# Redesigning a minibinder against a bacterial ArsR-type protein

The target is a bacterial HTH arsR-type domain-containing protein.

Target sequence: MNQSMCESDAIHEAVVHDTLSKMRAEDDYIDLADLFKMFADKTRVKILYALEQNELCVCDLAVVLSMTKSAISHQLKGLRLANLVKSRREGQIVYYSLADDHVKEILDIGFAHRDE

Starting binder: GFYDRMLDKIGARLEELKAEFERRAAAAPSPLERDLIEIERLQRVLPFVEEKLKEAVGDEDLTAVIAGIRMQAHKRLRKVQRDAAAWMAGREPQ

Structure prediction before any mutation:
């Protein structure tokens, strides 16, 4: 027999209907996936984690992460445009921090799950 | 390289739109009118970002970053639309 089709009455209609009634709009899934893609990069996660600990300038981030200032600046540009980090200027120095508490919470729960 | 040029282009366009719409928002007579102006700004932002996302196809890191920018714009649009609806109903948004 071909294994391409299920030949049983395995569909549980009540559970399927309940589940369908709770599904979200398609765009909600696109947005959530896009958010996770921002976190799905070692370098971006390291920058975000460092900024969770302290407000830092590019030079200090470069030292902490053992990366070039250019590489750090490139990642910060994207992170800022996507509003995962924010910046402030103090004199000639630009300091970065996480944009809000939700970014912190995502990192914290991600590490909590990993550390289990 | 291409990554930098693309993000610089996106950043510059977003700043241009922000400046244009901030001037209009400063002249707005009410919180509702300010929200409607912000919605208009975001309706200009999203097609531009979608265009850049298509241009980035093939560069996984750049695509992820531009998609993140799109997600942030969608998030802001939903919030402002909720706020505008609250004002229209005679309620103050949260």
């Amino acid at each position: 027999m071909n294994q391409s089709m299920c030949e049983s009455d395995a569909i549980h209609e009540a559970v399927v209907h309940d589940t369908l009634s709770k599904m979200r709009a398609e765009d909600d899934y696109i947005d959530l996936a896009d958010l996770f893609k921002m976190f799905a990069d070692k370098t971006r996660v390291k920058i975000l984690y460092a900024l969770e600990q302290n407000e830092l300038c590019v030079c200090d981030l470069a030292v902490v992460l053992s990366m070039t200032k250019s590489a750090i600046s490139h990642q910060l540009k994207g992170l800022r445009l996507a509003n995962l980090v924010k910046s402030r200027r103090e004199g000639q120095i630009v300091y970065y921090s996480l944009a809000d508490d939700h970014v912190k919470e995502i990192l914290d729960i991600g590490f909590a799950h990993r550390d289990e | 390289g291409f990554y930098d040029r693309m993000l610089d282009k996106i950043g510059a366009r977003l700043e241009e739109l922000k400046a244009e719409f901030e001037r209009r928002a400063a002249a707005a007579p009410s919180p509702l009118e300010r929200d409607l102006i912000e919605i208009e700004r975001l309706q200009r932002v999203l097609p531009f970002v979608e265009e850049k996302l298509k241009e980035a196809v093939g560069d996984e890191d750049l695509t992820a970053v531009i998609a993140g920018i799109r997600m942030q714009a969608h998030k802001r649009l939903r919030k402002v639309q909720r706020d505008a609806a609250a004002w229209m109903a005679g309620r103050e948004p949260q």

Every complex here was modeled by computer, so structures and binding outcomes alike are predictions rather than measurements.

## Helix 3 at Asp31 and Leu81, and helix 1 at Lys77

Step 1, Y3K+M71W+R78G, ranked worse than the starting design, our first incumbent. The binder's Met71 had rested against target Asp31, Asp34 and Leu35, its Arg78 had paired with Asp31, and its Tyr3 had only grazed the target. The variant could not be placed reliably. Glycine cannot keep that salt bridge, a plausible cost, though any of the mutations could have contributed.

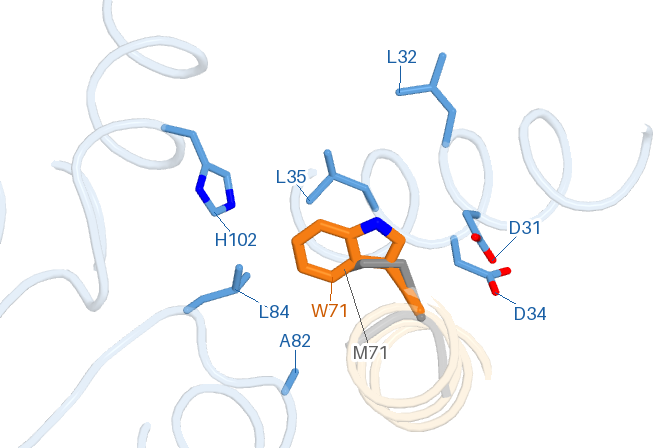
M71W beside target Asp31, Asp34 and Leu35, with the old side chain gray, the new one orange and target residues blue. The close-ups each come from a single predicted structure, whose polar contacts are dashed; the text follows the consensus of the predictions, so the two can differ.

Step 2, I69F alone, was also disfavored, and its position on the target was uncertain. The binder's Ile69 had lain against target Leu81 and Ala82. Phenylalanine is hydrophobic too, so perhaps the trouble was its larger, rigid ring.

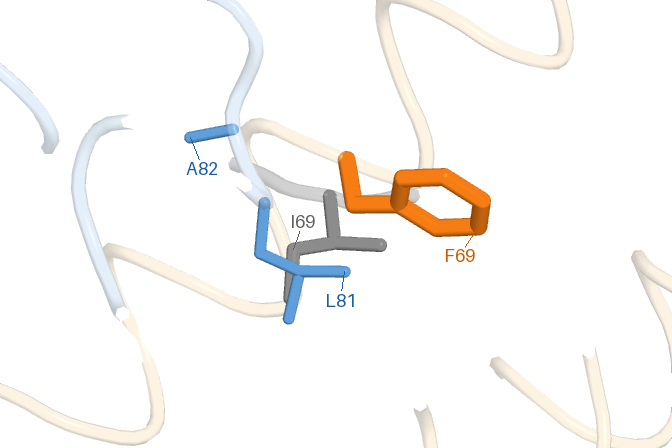
I69F near target Leu81 and Ala82.

In step 3, L7A+H74Y ranked worse, with no dependable binding mode. The binder's Leu7 had leaned on target Lys77, and its His74 had hydrogen-bonded to target Asp31. Shortening one and enlarging the other may have disturbed both ends of the interface.

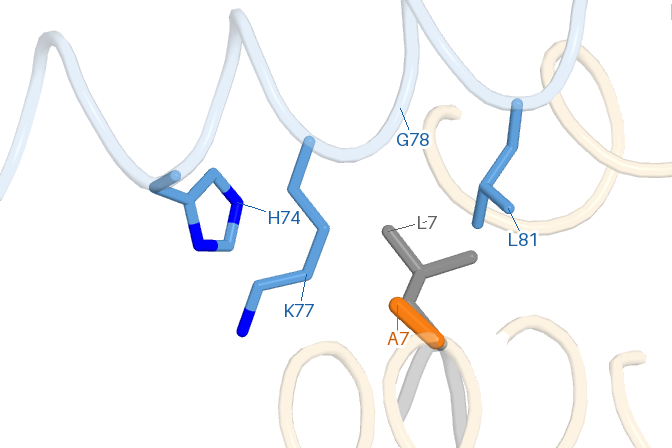
L7A near target His74, Lys77 and Leu81.

M71N+R78F, step 4, was disfavored by the calculation and yielded no trustworthy complex. Asparagine offers target Leu35 less nonpolar surface than methionine, and phenylalanine cannot balance the charge of target Asp31. Either could have mattered.

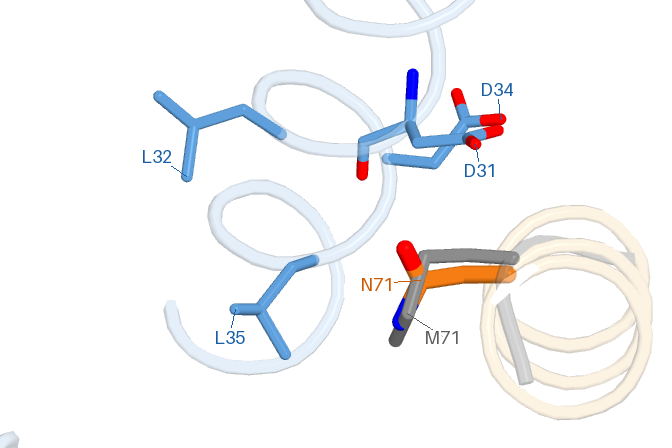
M71N among target Asp31, Asp34 and Leu35.

## The middle of helix 3

Step 5, I69L+Q72K, ranked worse, and the model could not settle on a placement. The binder's Gln72 had touched target Ala82 and Asn83, and lysine brought a charge to that spot. Its effect could not be separated from the subtler reshaping at position 69.

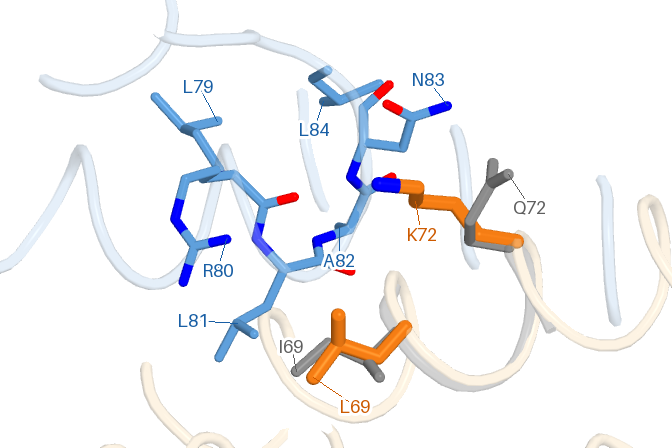
I69L+Q72K, laid onto the earlier design's pose, near target Leu81, Ala82 and Asn83.

With V65E+A67R in step 6, the design ranked far worse and had no reliable pose. The binder's Val65 had nestled against target Met38 and Gly78, where burying a carboxylate would probably be costly. Arginine at 67 could in principle have paired with target Asp34, which alanine had touched, but there was no sign of a rescue.

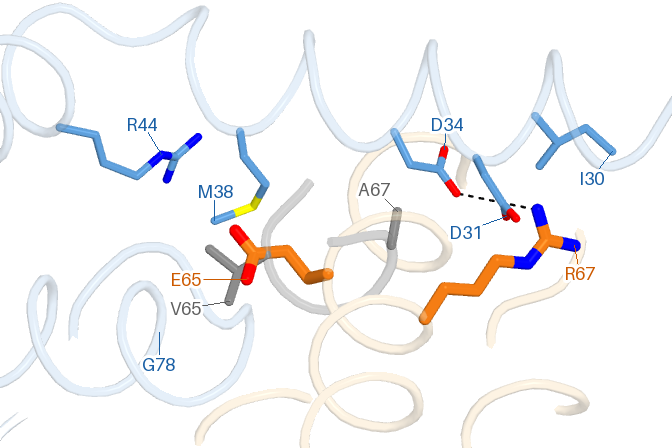
V65E+A67R near target Asp34, Met38 and Gly78.

Step 7, L7R+V65M+G68R, was strongly disfavored, its placement again unresolved. Arginine at binder position 7 would put a positive charge beside target Lys77. Methionine lengthened the compact Val65, and another arginine replaced Gly68, which had only brushed target Asp34, Met38 and Ala82. Repulsion and crowding were both possible explanations.

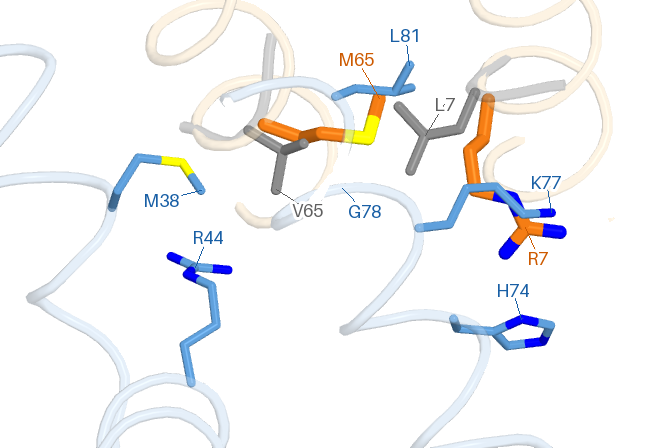
L7R and V65M, laid onto the earlier design's pose, near target Met38, Lys77 and Gly78.

V65E+I69M+Q72H, step 8, likewise ranked far worse without a credible complex. It altered the binder's contacts from target Met38 across to Asn83. Sharing V65E with step 6 made the glutamate a suspect, although that mutation was never tested alone.

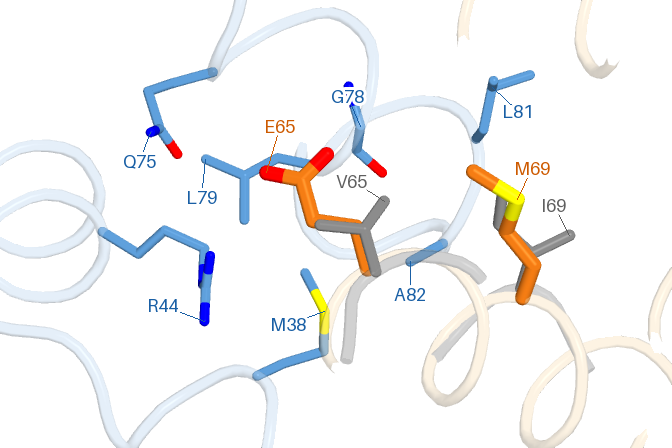
V65E and I69M near target Met38, Gly78, Leu81 and Ala82.

Step 9 tried A67M+I69T, which ranked worse and could not be positioned with confidence. Methionine lengthened the side chain facing target Asp34. Threonine kept isoleucine's branching but was shorter and polar, plausibly a poorer partner for target Leu81.

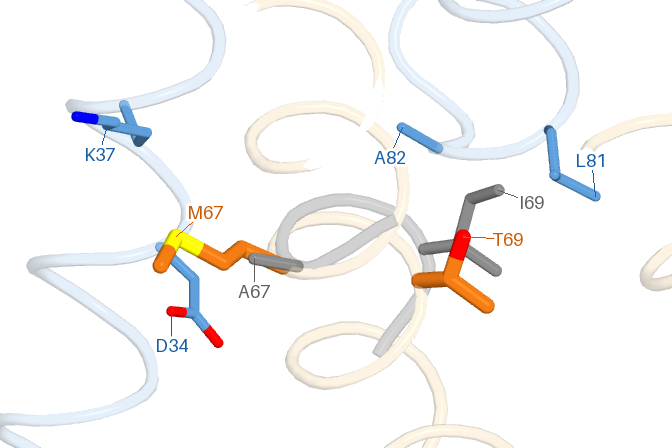
A67M+I69T near target Asp34, Lys37, Leu81 and Ala82.

In step 10, A67M+M71Y was favored by the calculation and became the incumbent. The binder's Met67 kept the contact with target Asp34 and reached on to Lys37. Its Tyr71 lay against target Asp31 and Leu35 but gave up Asp34. A ring with a polar tip may suit that partly acidic, partly greasy surface, though the credit belonged to the pair.

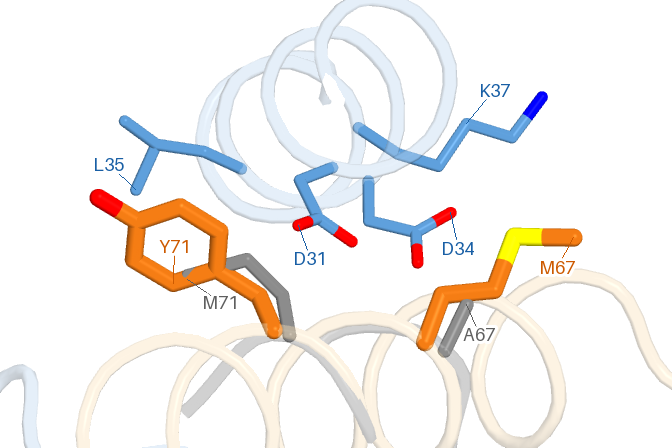
A67M+M71Y against target Asp31, Asp34, Leu35 and Lys37.

## Helix 1 and the early turns of helix 3

L7F+D61S, step 11, ranked far worse, leaving the binding mode in doubt. In the incumbent, Leu7 touched target Lys77 and Leu81, while Asp61 sat near the like-charged target Asp41 but formed a salt bridge with Arg44. Serine would remove the attraction along with the repulsion, and phenylalanine may have fitted poorly in leucine's place.

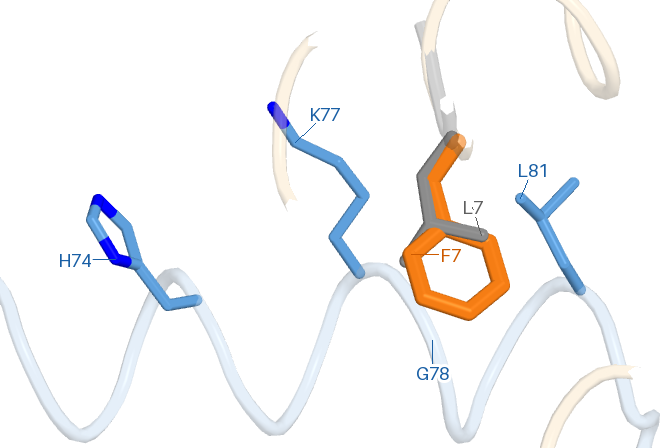
L7F near target Lys77 and Leu81.

Step 12, A64I, ranked about the same, so the incumbent stayed. The binder's Ala64 had touched target Lys37, and isoleucine reached Met38 as well. There was evidently room, but the added contact brought no clear predicted benefit.

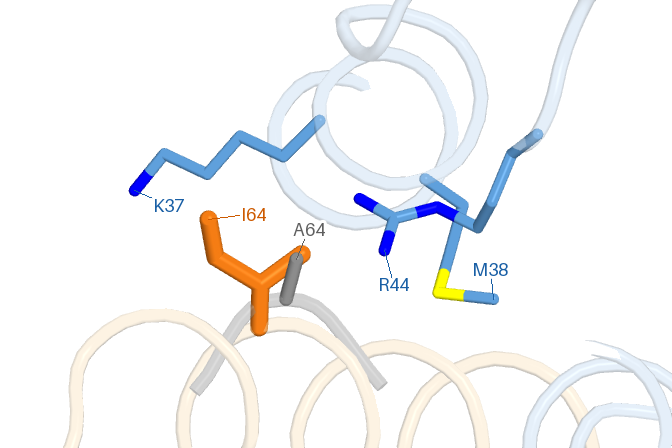
A64I beside target Lys37 and Met38.

In step 13, G11W+V65T+I69M was heavily disfavored, with no convincing placement. Tryptophan added great bulk where the binder's Gly11 had skimmed target Leu81, and methionine changed another of that leucine's partners. Threonine, about the size of Val65, brought a hydroxyl toward target Met38. No single cause could be picked out.

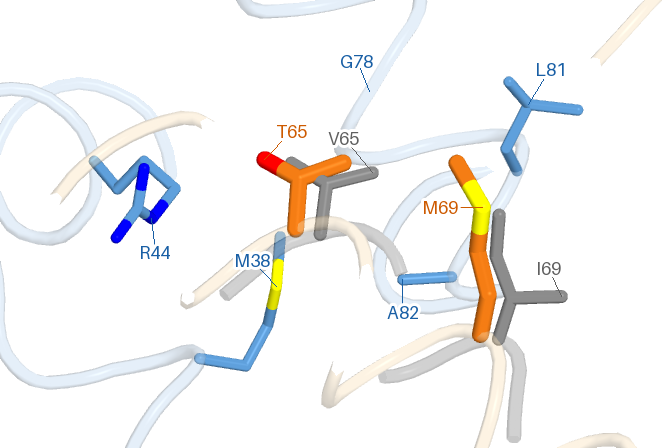
V65T and I69M near target Met38, Gly78, Leu81 and Ala82.

## Around the target's Met38 and Leu81

Step 14, G68Y, ranked far better and became the incumbent. Where the binder's glycine had made only glancing contact, tyrosine fitted against target Leu35, Met38, Ala82 and Leu84 and hydrogen-bonded to Asp100. The likely reason was that its ring filled a vacant hydrophobic pocket, with the hydroxyl finding a polar partner.

The surrounding interface adjusted too. The binder's Tyr3 gained a hydrogen bond to the backbone of target Gly78, Ile10 met target Leu81, and Asp61 bonded to target His74. Meanwhile, binder Ile69 and Gln72 lost their packing against target Ala82 and Asn83, respectively.

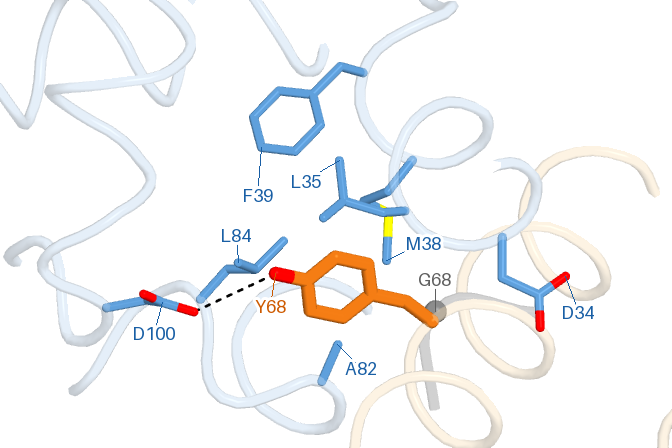
G68Y among target Leu35, Met38, Ala82, Leu84 and Asp100.

Y68L+R78H, step 15, ranked far worse. The binder's Leu68 touched the same hydrophobic residues as tyrosine but could not bond to target Asp100. Its His78 only grazed target Asp27 and Asp31, where arginine had made a salt bridge. Binder Ile69 regained target Ala82, but this apparently did not offset the polar losses or the smaller side chain in the pocket.

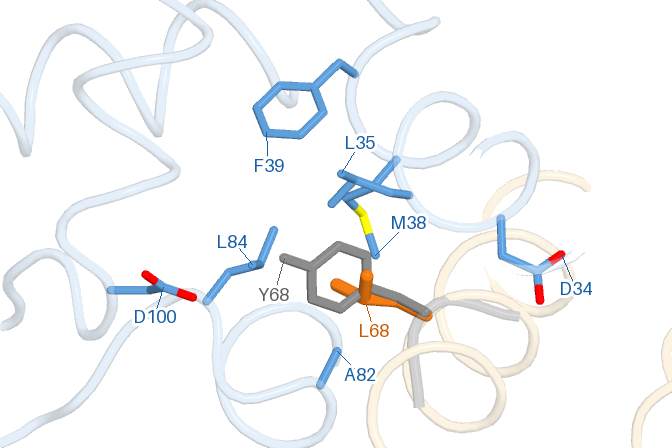
Y68L among target Leu35, Met38, Ala82, Leu84 and Asp100.

Step 16, L62A+M67A+I69L, was favored and carried forward as the incumbent. Binder position 62 had no lasting target contact before or after. Restoring Ala67 kept target Asp34 but released Lys37, and Leu69 met target Leu81 as isoleucine had. Nearby, the binder's Thr63 picked up Lys37 and its Val65 picked up Leu81, so the helix may have seated a little differently. Met67 was thus dispensable here, and I69L, part of a disfavored pair in step 5, was acceptable in this setting.

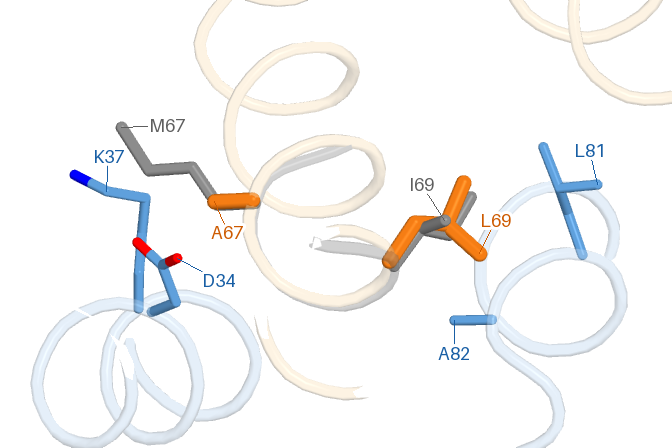
M67A and I69L near target Asp34, Lys37, Leu81 and Ala82.

With L7F+R70M in step 17, the design ranked far worse and lost its well-defined pose. Methionine could not keep the binder's Arg70 salt bridge to target Asp34. Phenylalanine again displaced Leu7 from target Lys77 and Leu81, as in step 11, which cast suspicion on it without isolating its effect.

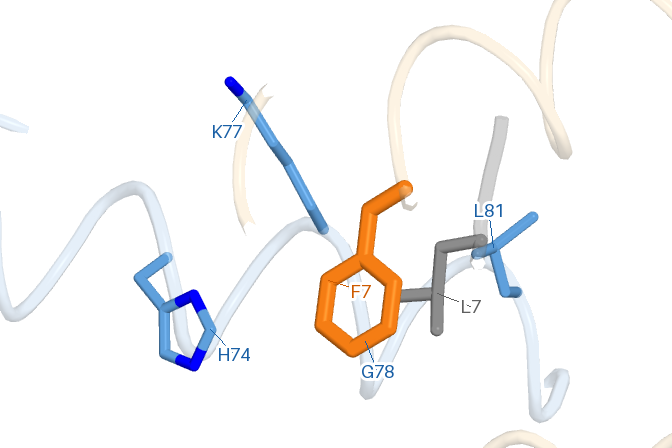
L7F beside target His74, Lys77 and Leu81.

Step 18, Y3I+Y68H, was strongly disfavored by the calculation. The binder's Tyr3 had rested on target His74 and bonded to the backbone of His74 and Gly78, whereas isoleucine held no steady contact. Binder Asp4 gained a hydrogen bond to target His74, but Asp4 and Leu7 both lost target Lys77, and Ile10 lost Leu81. The binder's His68 kept tyrosine's hydrophobic neighbors, so a loosened helix 1 was the more visible damage, though the smaller, more polar ring may also have cost something.

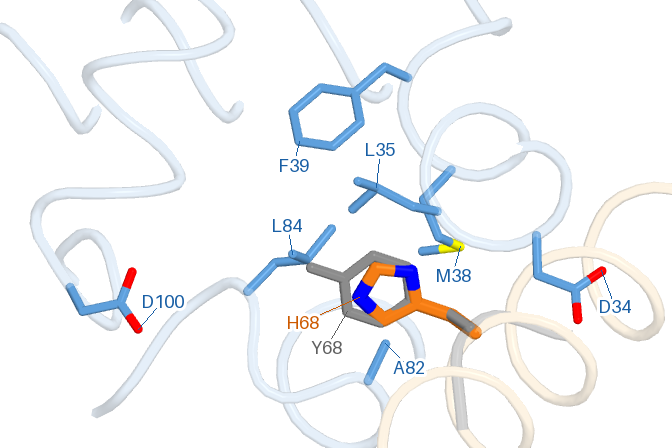
Y68H among target Leu35, Met38, Ala82 and Leu84.

## What this target wants

The best design came from step 16. It carried L62A+G68Y+I69L+M71Y, ranked far better than the start, and had a confidently predicted interface.

Final binder: GFYDRMLDKIGARLEELKAEFERRAAAAPSPLERDLIEIERLQRVLPFVEEKLKEAVGDEDATAVIAYLRYQAHKRLRKVQRDAAAWMAGREPQ

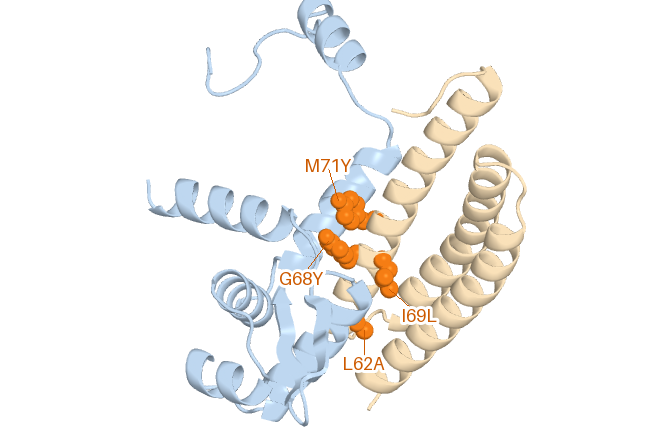
The final complex, with the target pale blue, the binder pale orange and side chains that differ from the start as orange spheres.

Above all, the predictions favored tyrosine at binder position 68, filling the pocket formed by target Leu35, Met38, Ala82 and Leu84. Its bond to target Asp100 did not persist in the final model, so the packing looked like the steadier feature. Around it, they favored valine at 65, leucine or isoleucine at 69 against target Leu81, and tyrosine at 71 over target Asp31 and Leu35. Alanine sufficed at 64 and 67.

The favored designs framed this core with complementary polar groups. The binder's Arg70 paired with target Asp34, its His74 and Arg78 with Asp31, its Asp61 with Arg44, and its Gln72 with the Ala82 backbone and Asn83. On helix 1, Tyr3 bonded to the target backbone, Asp4 and Asp8 paired with target Lys77, and Leu7 and Ile10 covered target Leu81.

The predictions argued against phenylalanine at 69. More tentatively, because these mutations came in combinations, they disfavored replacing the binder's Tyr3, Leu7, Val65 or Tyr68, or giving up its salt bridges to target Asp31, Asp34 and Arg44.